Scientist: The target is a bacterial THAP4-like heme-binding beta-barrel domain-containing protein: MGYSPAMSKASFATSMQPGGVHHTLAQMVGTWRGRARTWFEPEVLADESDIRGTIRPALEGRFLIHEYSARLQDKPFSGIALLGYHVDLERFETAWVDSFHTGTSIMFSHGARAQAEDQRDMQLTALGSYAVPGSEPWGWRTEIHQPEQDHLIITYFNLMPGGGAESKAVEFDYRRDAP

The starting design is a 77-residue minibinder: DDDDDDDDALLVMAAQLLLAQSFLGDDDDGDSPATKSMVSLMREAIERLSSSSSSSSSRMQTAKNRLREMLREYSQQ

Folding the sequences together gives this model.
Amino acid sequence: MGYSPAMSKASFATSMQPGGVHHTLAQMVGTWRGRARTWFEPEVLADESDIRGTIRPALEGRFLIHEYSARLQDKPFSGIALLGYHVDLERFETAWVDSFHTGTSIMFSHGARAQAEDQRDMQLTALGSYAVPGSEPWGWRTEIHQPEQDHLIITYFNLMPGGGAESKAVEFDYRRDAP
Amino acid sequence: DDDDDDDDALLVMAAQLLLAQSFLGDDDDGDSPATKSMVSLMREAIERLSSSSSSSSSRMQTAKNRLREMLREYSQQ
């Protein structure tokens, strides 16, 4: 019996075409430089320091690897994130390690592609969690926006258990490094 | 009515400071600016959690206890 192969299932090849999620993710590839901002208390800036990072394709563009170094209170920290989009499950997936924010834990996160009009410049969103001793796990949400080809913003939000408020905790505000 | 928002902000601050354990544990010199700054923030958070008019919740008490434990560890540096 017939089916519509052109519109019936997304594939990696289709996802790499303009309008596909992997094509959109690929726009993040490059060398980046900017500011890392940290809030411990909501809306109270605790630190702002330089950050440098690279985002490179891995496995023929199926994934991106983000590697970066920055400082917090003049002490260096660094991180590595694997970023992807699971075509069959239609969701972003990430694995993240960071010497300040995850210590020796690997944070796995996932999130569906947003359907709202305000996601026009959103490259990725995903929700993970972390353990807080004596508490239910807290949520940690990542958003990546690229309003311009040379401007990339990665924002992390802290989510209190039990439906409490979301608050911005970390922001990497990148400008593309000159070649 | 605004007390719930203040309590949430303090709990967020406490959670974020507790994540810094591995960052501070990498410091061989307890006199580093990062360690001193984080210790100062932990003391401030404990003081504000203790002064909150809504300090009766188990979440608030747990946050204070965990921060005190962390400070004890780093005050020996």
């Amino acid at each position: 019996m017939g089916y519509s192969p052109a519109m019936s299932k997304a594939s990696f090849a289709t996802s790499m075409q303009p309008g596909g999620v992997h094509h959109t993710l690929a726009q993040m590839v490059g060398t980046w430089r900017g500011r890392a901002r940290t809030w411990f208390e909501p809306e109270v800036l605790a630190d702002e320091s330089d950050i440098r990072g690279t985002i490179r394709p891995a496995l023929e563009g199926r994934f991106l690897i983000h590697e970066y170094s920055a400082r917090l209170q003049d002490k260096p920290f660094s991180g590595i994130a694997l970023l992807g989009y699971h075509v069959d499950l239609e969701r972003f997936e990430t694995a993240w390690v960071d010497s300040f924010h995850t210590g020796t834990s690997i944070m796995f996160s996932h999130g569906a592609r947003a359907q709202a009009e305000d996601q026009r410049d959103m490259q990725l969103t995903a929700l993970g969690s972390y353990a807080v001793p004596g508490s239910e796990p807290w949520g940690w949400r990542t958003e990546i926006h690229q309003p311009e080809q040379d401007h990339l913003i990665i924002t992390y939000f802290n989510l209190m258990p039990g439906g409490g408020a979301e608050s911005k905790a970390v922001e990497f505000d990148y400008r593309r490094d000159a070649p | 009515d605004d007390d719930d928002d203040d309590d949430d902000a303090l709990l967020v601050m406490a959670a974020q400071l507790l994540l810094a354990q591995s960052f501070l544990g990498d410091d061989d010199d307890g006199d580093s600016p990062a360690t001193k700054s984080m210790v100062s923030l932990m003391r401030e958070a404990i003081e504000r959690l203790s002064s909150s008019s809504s300090s009766s919740s188990s979440r608030m008490q747990t946050a204070k206890n965990r921060l005190r434990e962390m400070l004890r560890e780093y005050s020996q540096q």

Where do they meet?

Colleague: The binder's first helix lies against the target's Phe40, Phe100, Tyr130, Trp138 and Met160. Its second helix reaches the target's Glu41, Gln73 and Lys75. All structures and binding changes here are computed predictions, not measurements.

Scientist: What do M13T and A15Q do in the first helix?

Colleague: Predicted affinity increases greatly, making this the working design. The binder's Met13 rests against the target's Phe40 and Glu41, whereas Thr13 keeps the Glu41 contact and hydrogen-bonds to the Phe40 backbone. The longer Gln15 retains alanine's contact with the target's Trp138 and also reaches Val132. Either substitution could be responsible.

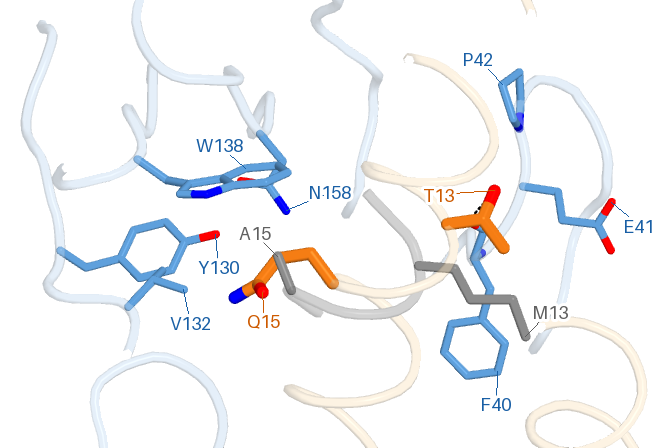
A15Q and M13T near the target's Phe40, Glu41, Val132 and Trp138, with old side chains gray, new ones orange and target residues blue. Only one of the repeated predictions is pictured each time, with dashes for its possible hydrogen bonds; the text goes by what most predictions agree on, which may be fewer bonds.

Scientist: And L11F, F23Y and L24I?

Colleague: They are predicted to weaken binding severely. In the working design, Leu11 touches the target's Met160, while Phe23 and Leu24 sit against its Leu72 and Lys75. Added bulk, a hydroxyl or altered branching might disturb that fit, but the variant has no reliable placement to inspect.

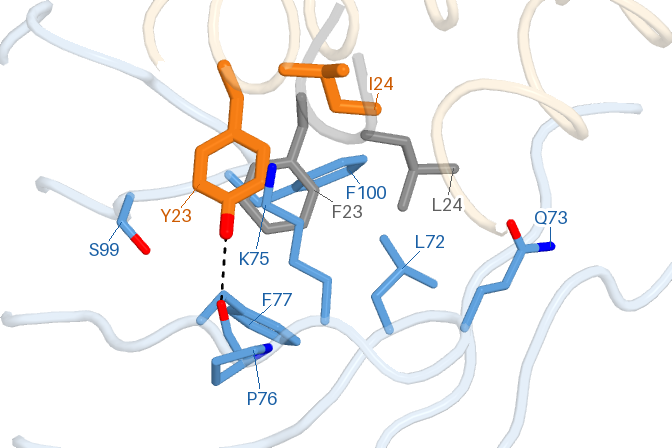
F23Y and L24I near the target's Leu72, Lys75, Phe77 and Phe100.

Scientist: What about Q16R, L17A and R59Y?

Colleague: Predicted affinity is much lower, and the binding geometry is uncertain. The binder's Gln16 hydrogen-bonds to the target backbone at Trp39 and Phe40, and Leu17 leans on Phe40. Arginine may be too long there and alanine too short. The binder's Arg59, in the third helix, only grazes the target.

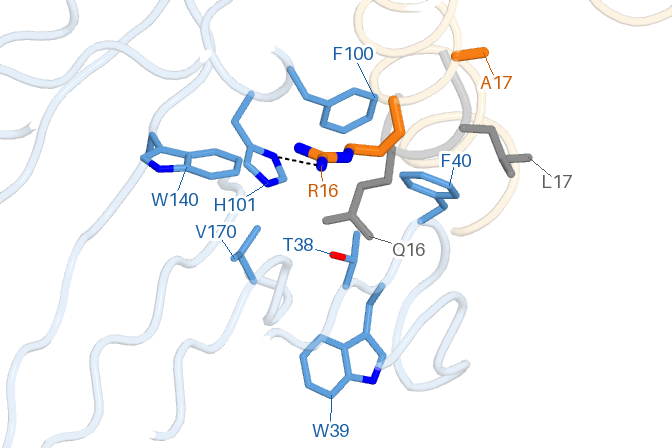
Q16R and L17A near the target's Trp39 and Phe40.

Scientist: How do D8G, L19H and R66K fare?

Colleague: They are predicted to be very damaging, with no dependable bound structure. The binder's Asp8 meets the target's Met160 and Ala165, Leu19 meets Tyr130, and Arg66 is peripheral. Glycine could loosen the helix, and histidine makes a nonpolar contact more polar.

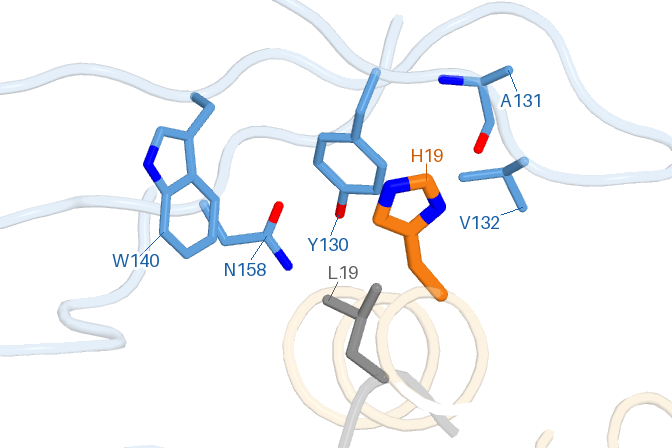
L19H near the target's Tyr130 and Trp140.

Scientist: What happens with L11A, L24M and A34L?

Colleague: Predicted affinity decreases sharply. Alanine shortens the binder side chain facing the target's Met160, while the other substitutions reshape residues beside its Gln73. The complex is too uncertain to show which matters.

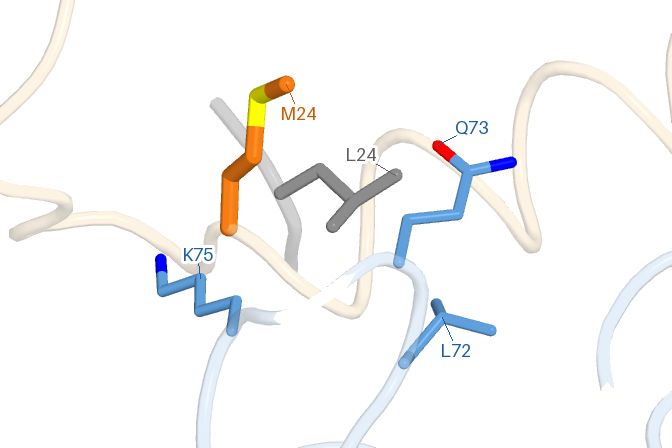
L24M near the target's Leu72, Gln73 and Lys75, with the variant laid onto the earlier design's pose.

Scientist: And L19N, L24F and R48Y?

Colleague: These are predicted to impair binding greatly, and the binder's position is unresolved. Tyrosine cannot preserve the salt bridge from the binder's Arg48 to the target's Glu41. The leucine contacts with the target's Tyr130 and Leu72 may also suffer.

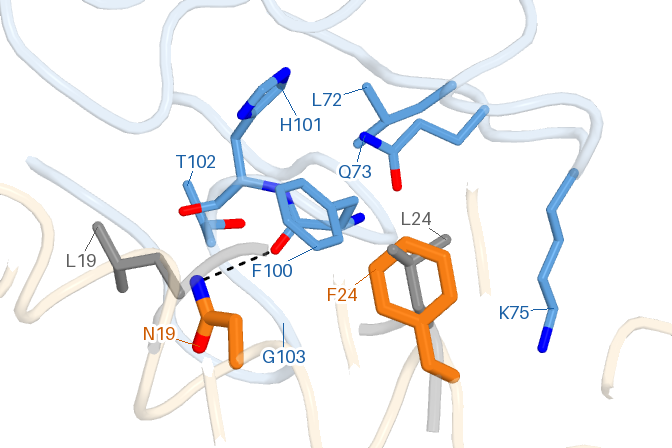
L24F and L19N near the target's Leu72, Lys75, Phe100 and His101.

Scientist: What about Q15A, Q16G and L19Q?

Colleague: Predicted affinity is far lower, without a trustworthy pose. The binder gives up the side chains reaching the target's Val132 and Asn158, and puts a polar one by Tyr130. This reverses A15Q, but the accompanying substitutions obscure its contribution.

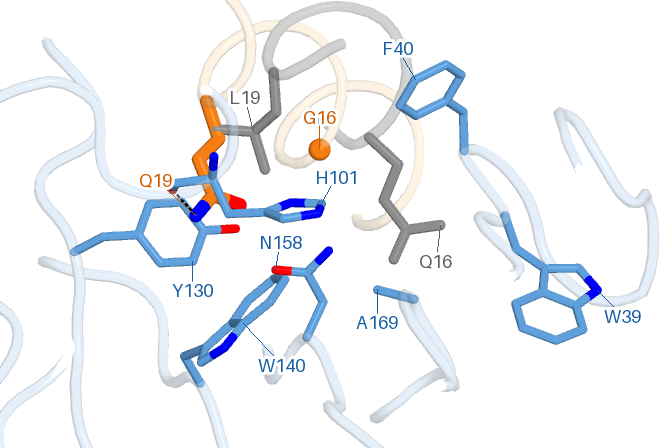
L19Q and Q16G near the target's Phe40, Tyr130 and Asn158.

Scientist: How about Q16S, with S37L and E44R in the second helix?

Colleague: They are predicted to improve binding, so this becomes the working design. The binder's Ser16 lacks glutamine's bonds to the target backbone, but hydrogen-bonds to Asn158 and still touches Phe40. Neither Ser37 nor Glu44 holds a steady contact beforehand. Now Leu37 lies against the target's Gln73, and Arg44 forms a salt bridge with its Glu41. Replacing a like charge with an opposite one plausibly helps, though the credit cannot be divided.

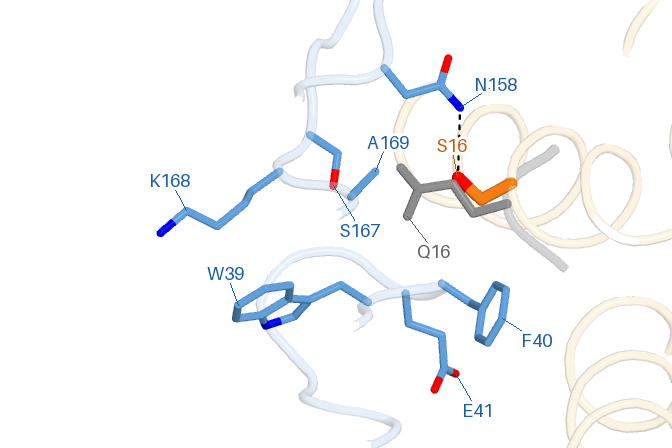
Q16S near the target's Trp39, Phe40 and Asn158.

Scientist: What do D26E, D31Q and T35V do?

Colleague: They are predicted to be tolerated, with essentially unchanged affinity, and the working design stays. Either acid at binder position 26 only brushes the target's Lys75. Positions 31 and 35 make no lasting contact before or after.

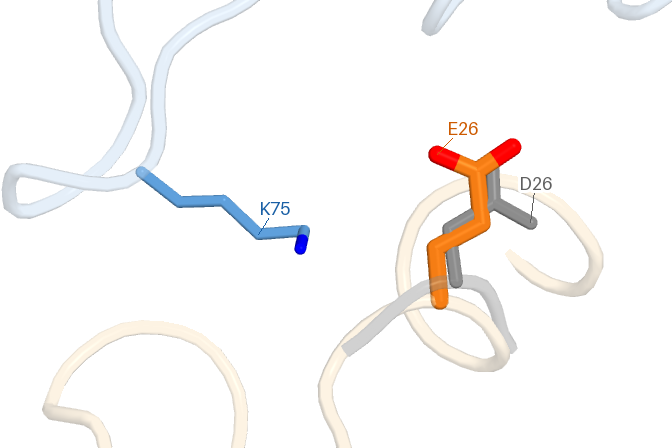
D26E near the target's Lys75.

Scientist: And L11F with Q15Y?

Colleague: The pair is predicted to weaken binding markedly, with no convincing docked arrangement. The binder's Leu11 touches the target's Met160, and Gln15 fits against Tyr130, Val132 and Trp138. Rigid rings may crowd this surface.

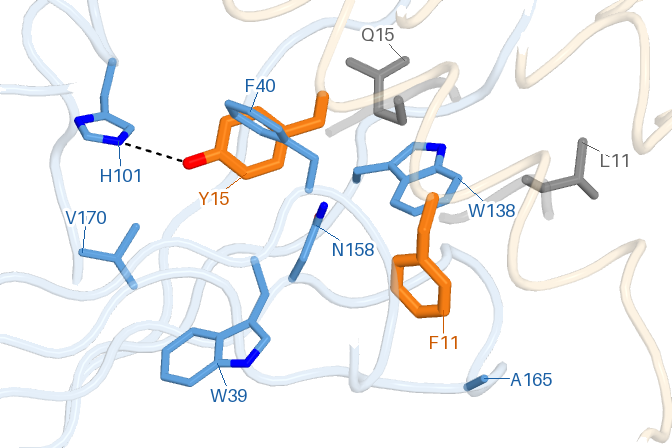
Q15Y and L11F near the target's Trp138, Asn158 and Ala165.

Scientist: What about S16L and A20Y?

Colleague: Predicted affinity decreases steeply. The binder's Leu16 gains contact with the target's Trp140 and Ala169 but loses serine's hydrogen bond to Asn158. Tyr20 extends beyond the target's Phe100 to Phe40 and His101, while the binder's Phe23 loses the target's Phe77. The extra bulk may shift the helix, so added contact need not mean a better fit.

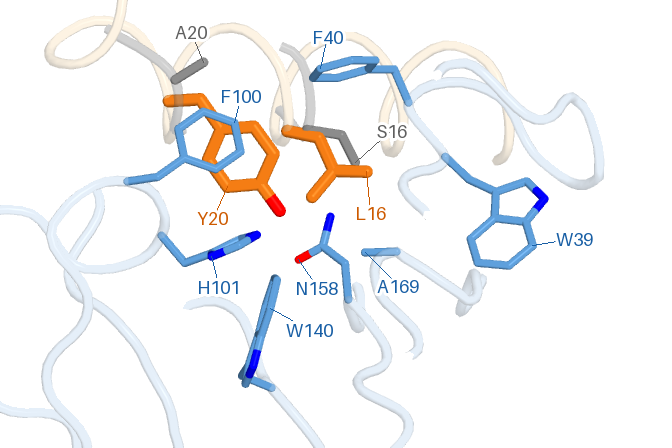
S16L and A20Y near the target's Phe40, Phe100, His101 and Asn158.

Scientist: How do T13L, F23Y and R59M fare?

Colleague: They are predicted to be highly damaging, and the pose is doubtful. Leucine removes the binder's Thr13 hydroxyl beside the target's Glu41, while tyrosine adds one near its Leu72, Phe77 and Phe100. Binder position 59 has little contact to lose. Both F23Y designs fare poorly, although neither isolates it.

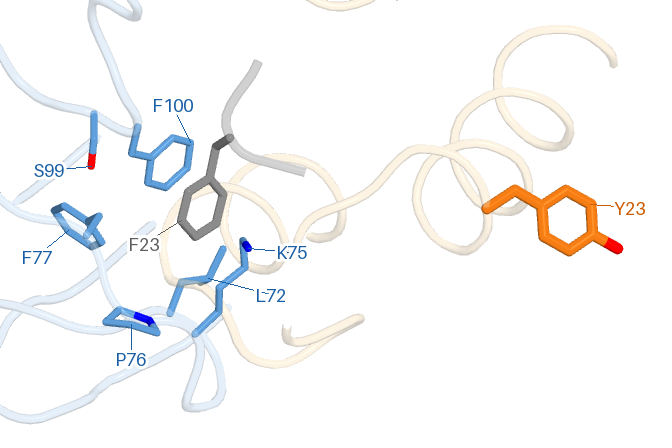
F23Y near the target's Leu72, Phe77 and Phe100, with the variant laid onto the earlier design's pose.

Scientist: And D1S, V12I and M38I?

Colleague: Predicted affinity is higher, and these carry into the working design. The binder's Val12 touches the target's Trp138, Met160 and Ala165. Ile12 keeps those and adds Pro42, Glu166 and Ser167, suggesting that its extra carbon fills available space. Ile38 meets the target's Phe40 as methionine does, and position 1 stays out of contact. The contacts point toward Ile12, but it is not tested alone.

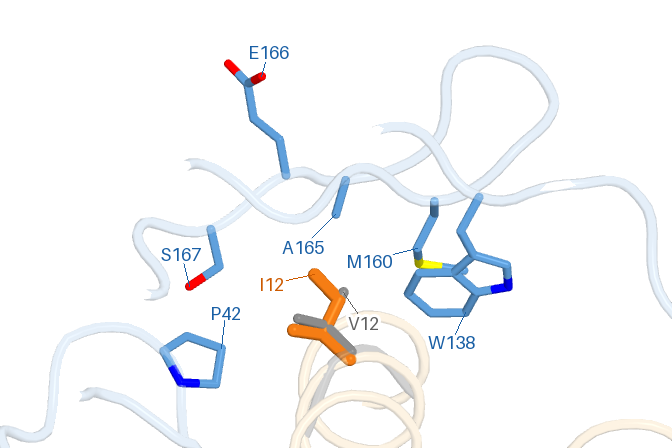
V12I near the target's Pro42, Trp138, Met160 and Ser167.

Scientist: What happens with A34G and N65S?

Colleague: Predicted affinity decreases. The binder's Ala34 nestles against the target's Leu72 and Lys75, whereas glycine only skims Gln73 and may destabilize the second helix. The binder's Leu19 also loses the target's Trp140. Position 65 has no stable contact either way.

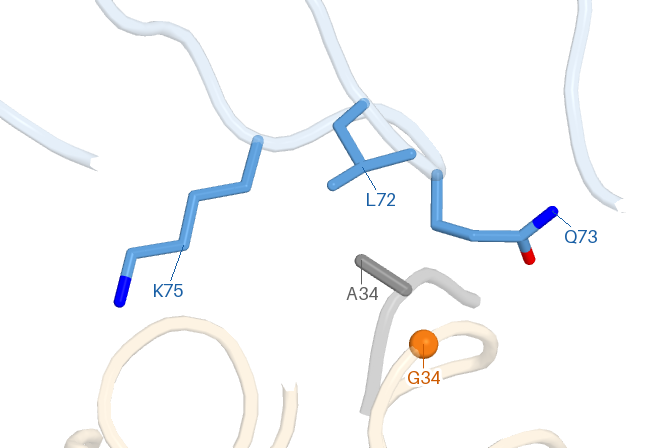
A34G near the target's Leu72, Gln73 and Lys75.

Scientist: What about L19F and A20E?

Colleague: They are predicted to impair binding substantially. The binder's Phe19 keeps leucine's contacts with the target's Tyr130 and Trp140 and adds His101. Glu20 hydrogen-bonds to that histidine, but brings a charge against the target's Phe40 and Phe100. The binder's Phe23 loses the target's Leu72 and Phe77, suggesting that the larger residues displace it.

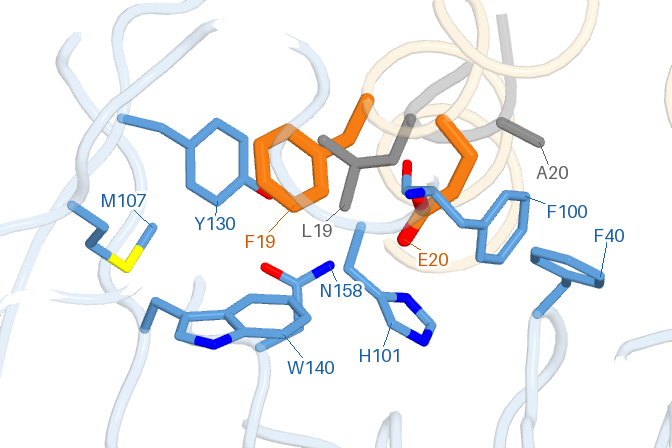
L19F and A20E near the target's Phe100, His101, Tyr130 and Trp140.

Scientist: And D8A, D29N and A34G?

Colleague: Predicted affinity is lower. The binder's Ala8 scarcely reaches the target's Met160 and Ala165, which aspartate contacts, and loop position 29 stays clear. Gly34 again gives up the target's Leu72 and Lys75. That recurrence suggests alanine's methyl group matters, though other substitutions accompany it both times.

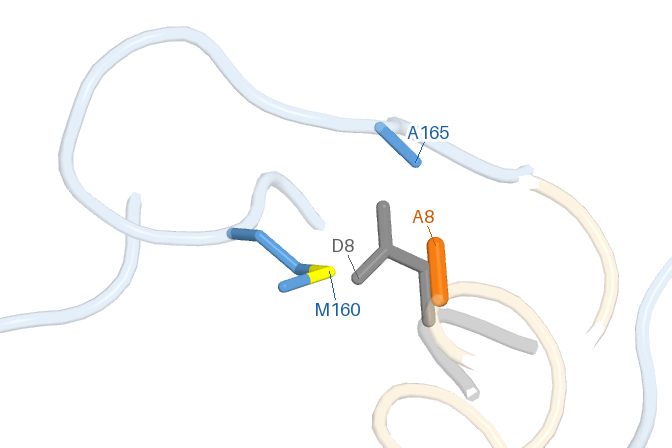
D8A near the target's Met160 and Ala165.

Scientist: Which design is best overall?

Colleague: The one combining D1S, V12I, M13T, A15Q, Q16S, S37L, M38I and E44R. Its predicted affinity is far higher than the starting design's, and its interface is modelled with confidence.

Its sequence is: SDDDDDDDALLITAQSLLLAQSFLGDDDDGDSPATKLIVSLMRRAIERLSSSSSSSSSRMQTAKNRLREMLREYSQQ

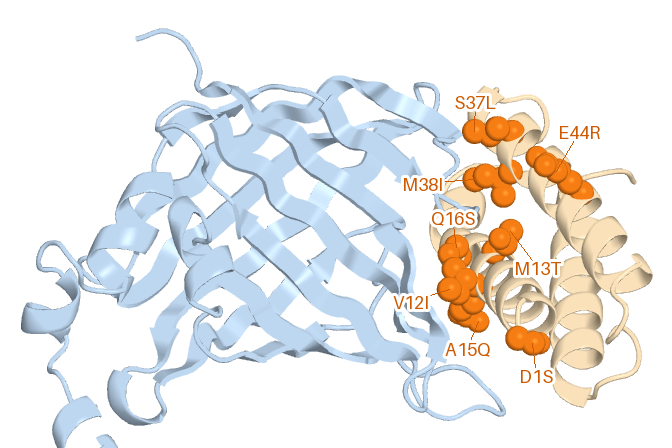
The whole final complex, with the target pale blue, the binder pale orange and side chains that differ from the start as orange spheres.

Scientist: What does this target want from a binder?

Colleague: The predictions favor a closely fitted first helix. Binder positions 11, 12 and 19 suit aliphatic side chains against the target's Met160, Trp138 and Tyr130. Position 15 suits glutamine, 13 and 16 small polar residues, 20 alanine, and 23 phenylalanine against the target's Leu72, Phe77 and Phe100.

In the second helix, they favor alanine at 34, aliphatic residues at 37, 38 and 41, and arginines at 44 and 48 facing the target's Glu41. They disfavor combinations with rings at binder positions 11 or 15, bulk at 16 or 20, replacements for Leu19 or Leu24, tyrosine at 23, or glycine at 34. Because the substitutions come in groups, each single-position preference remains an inference.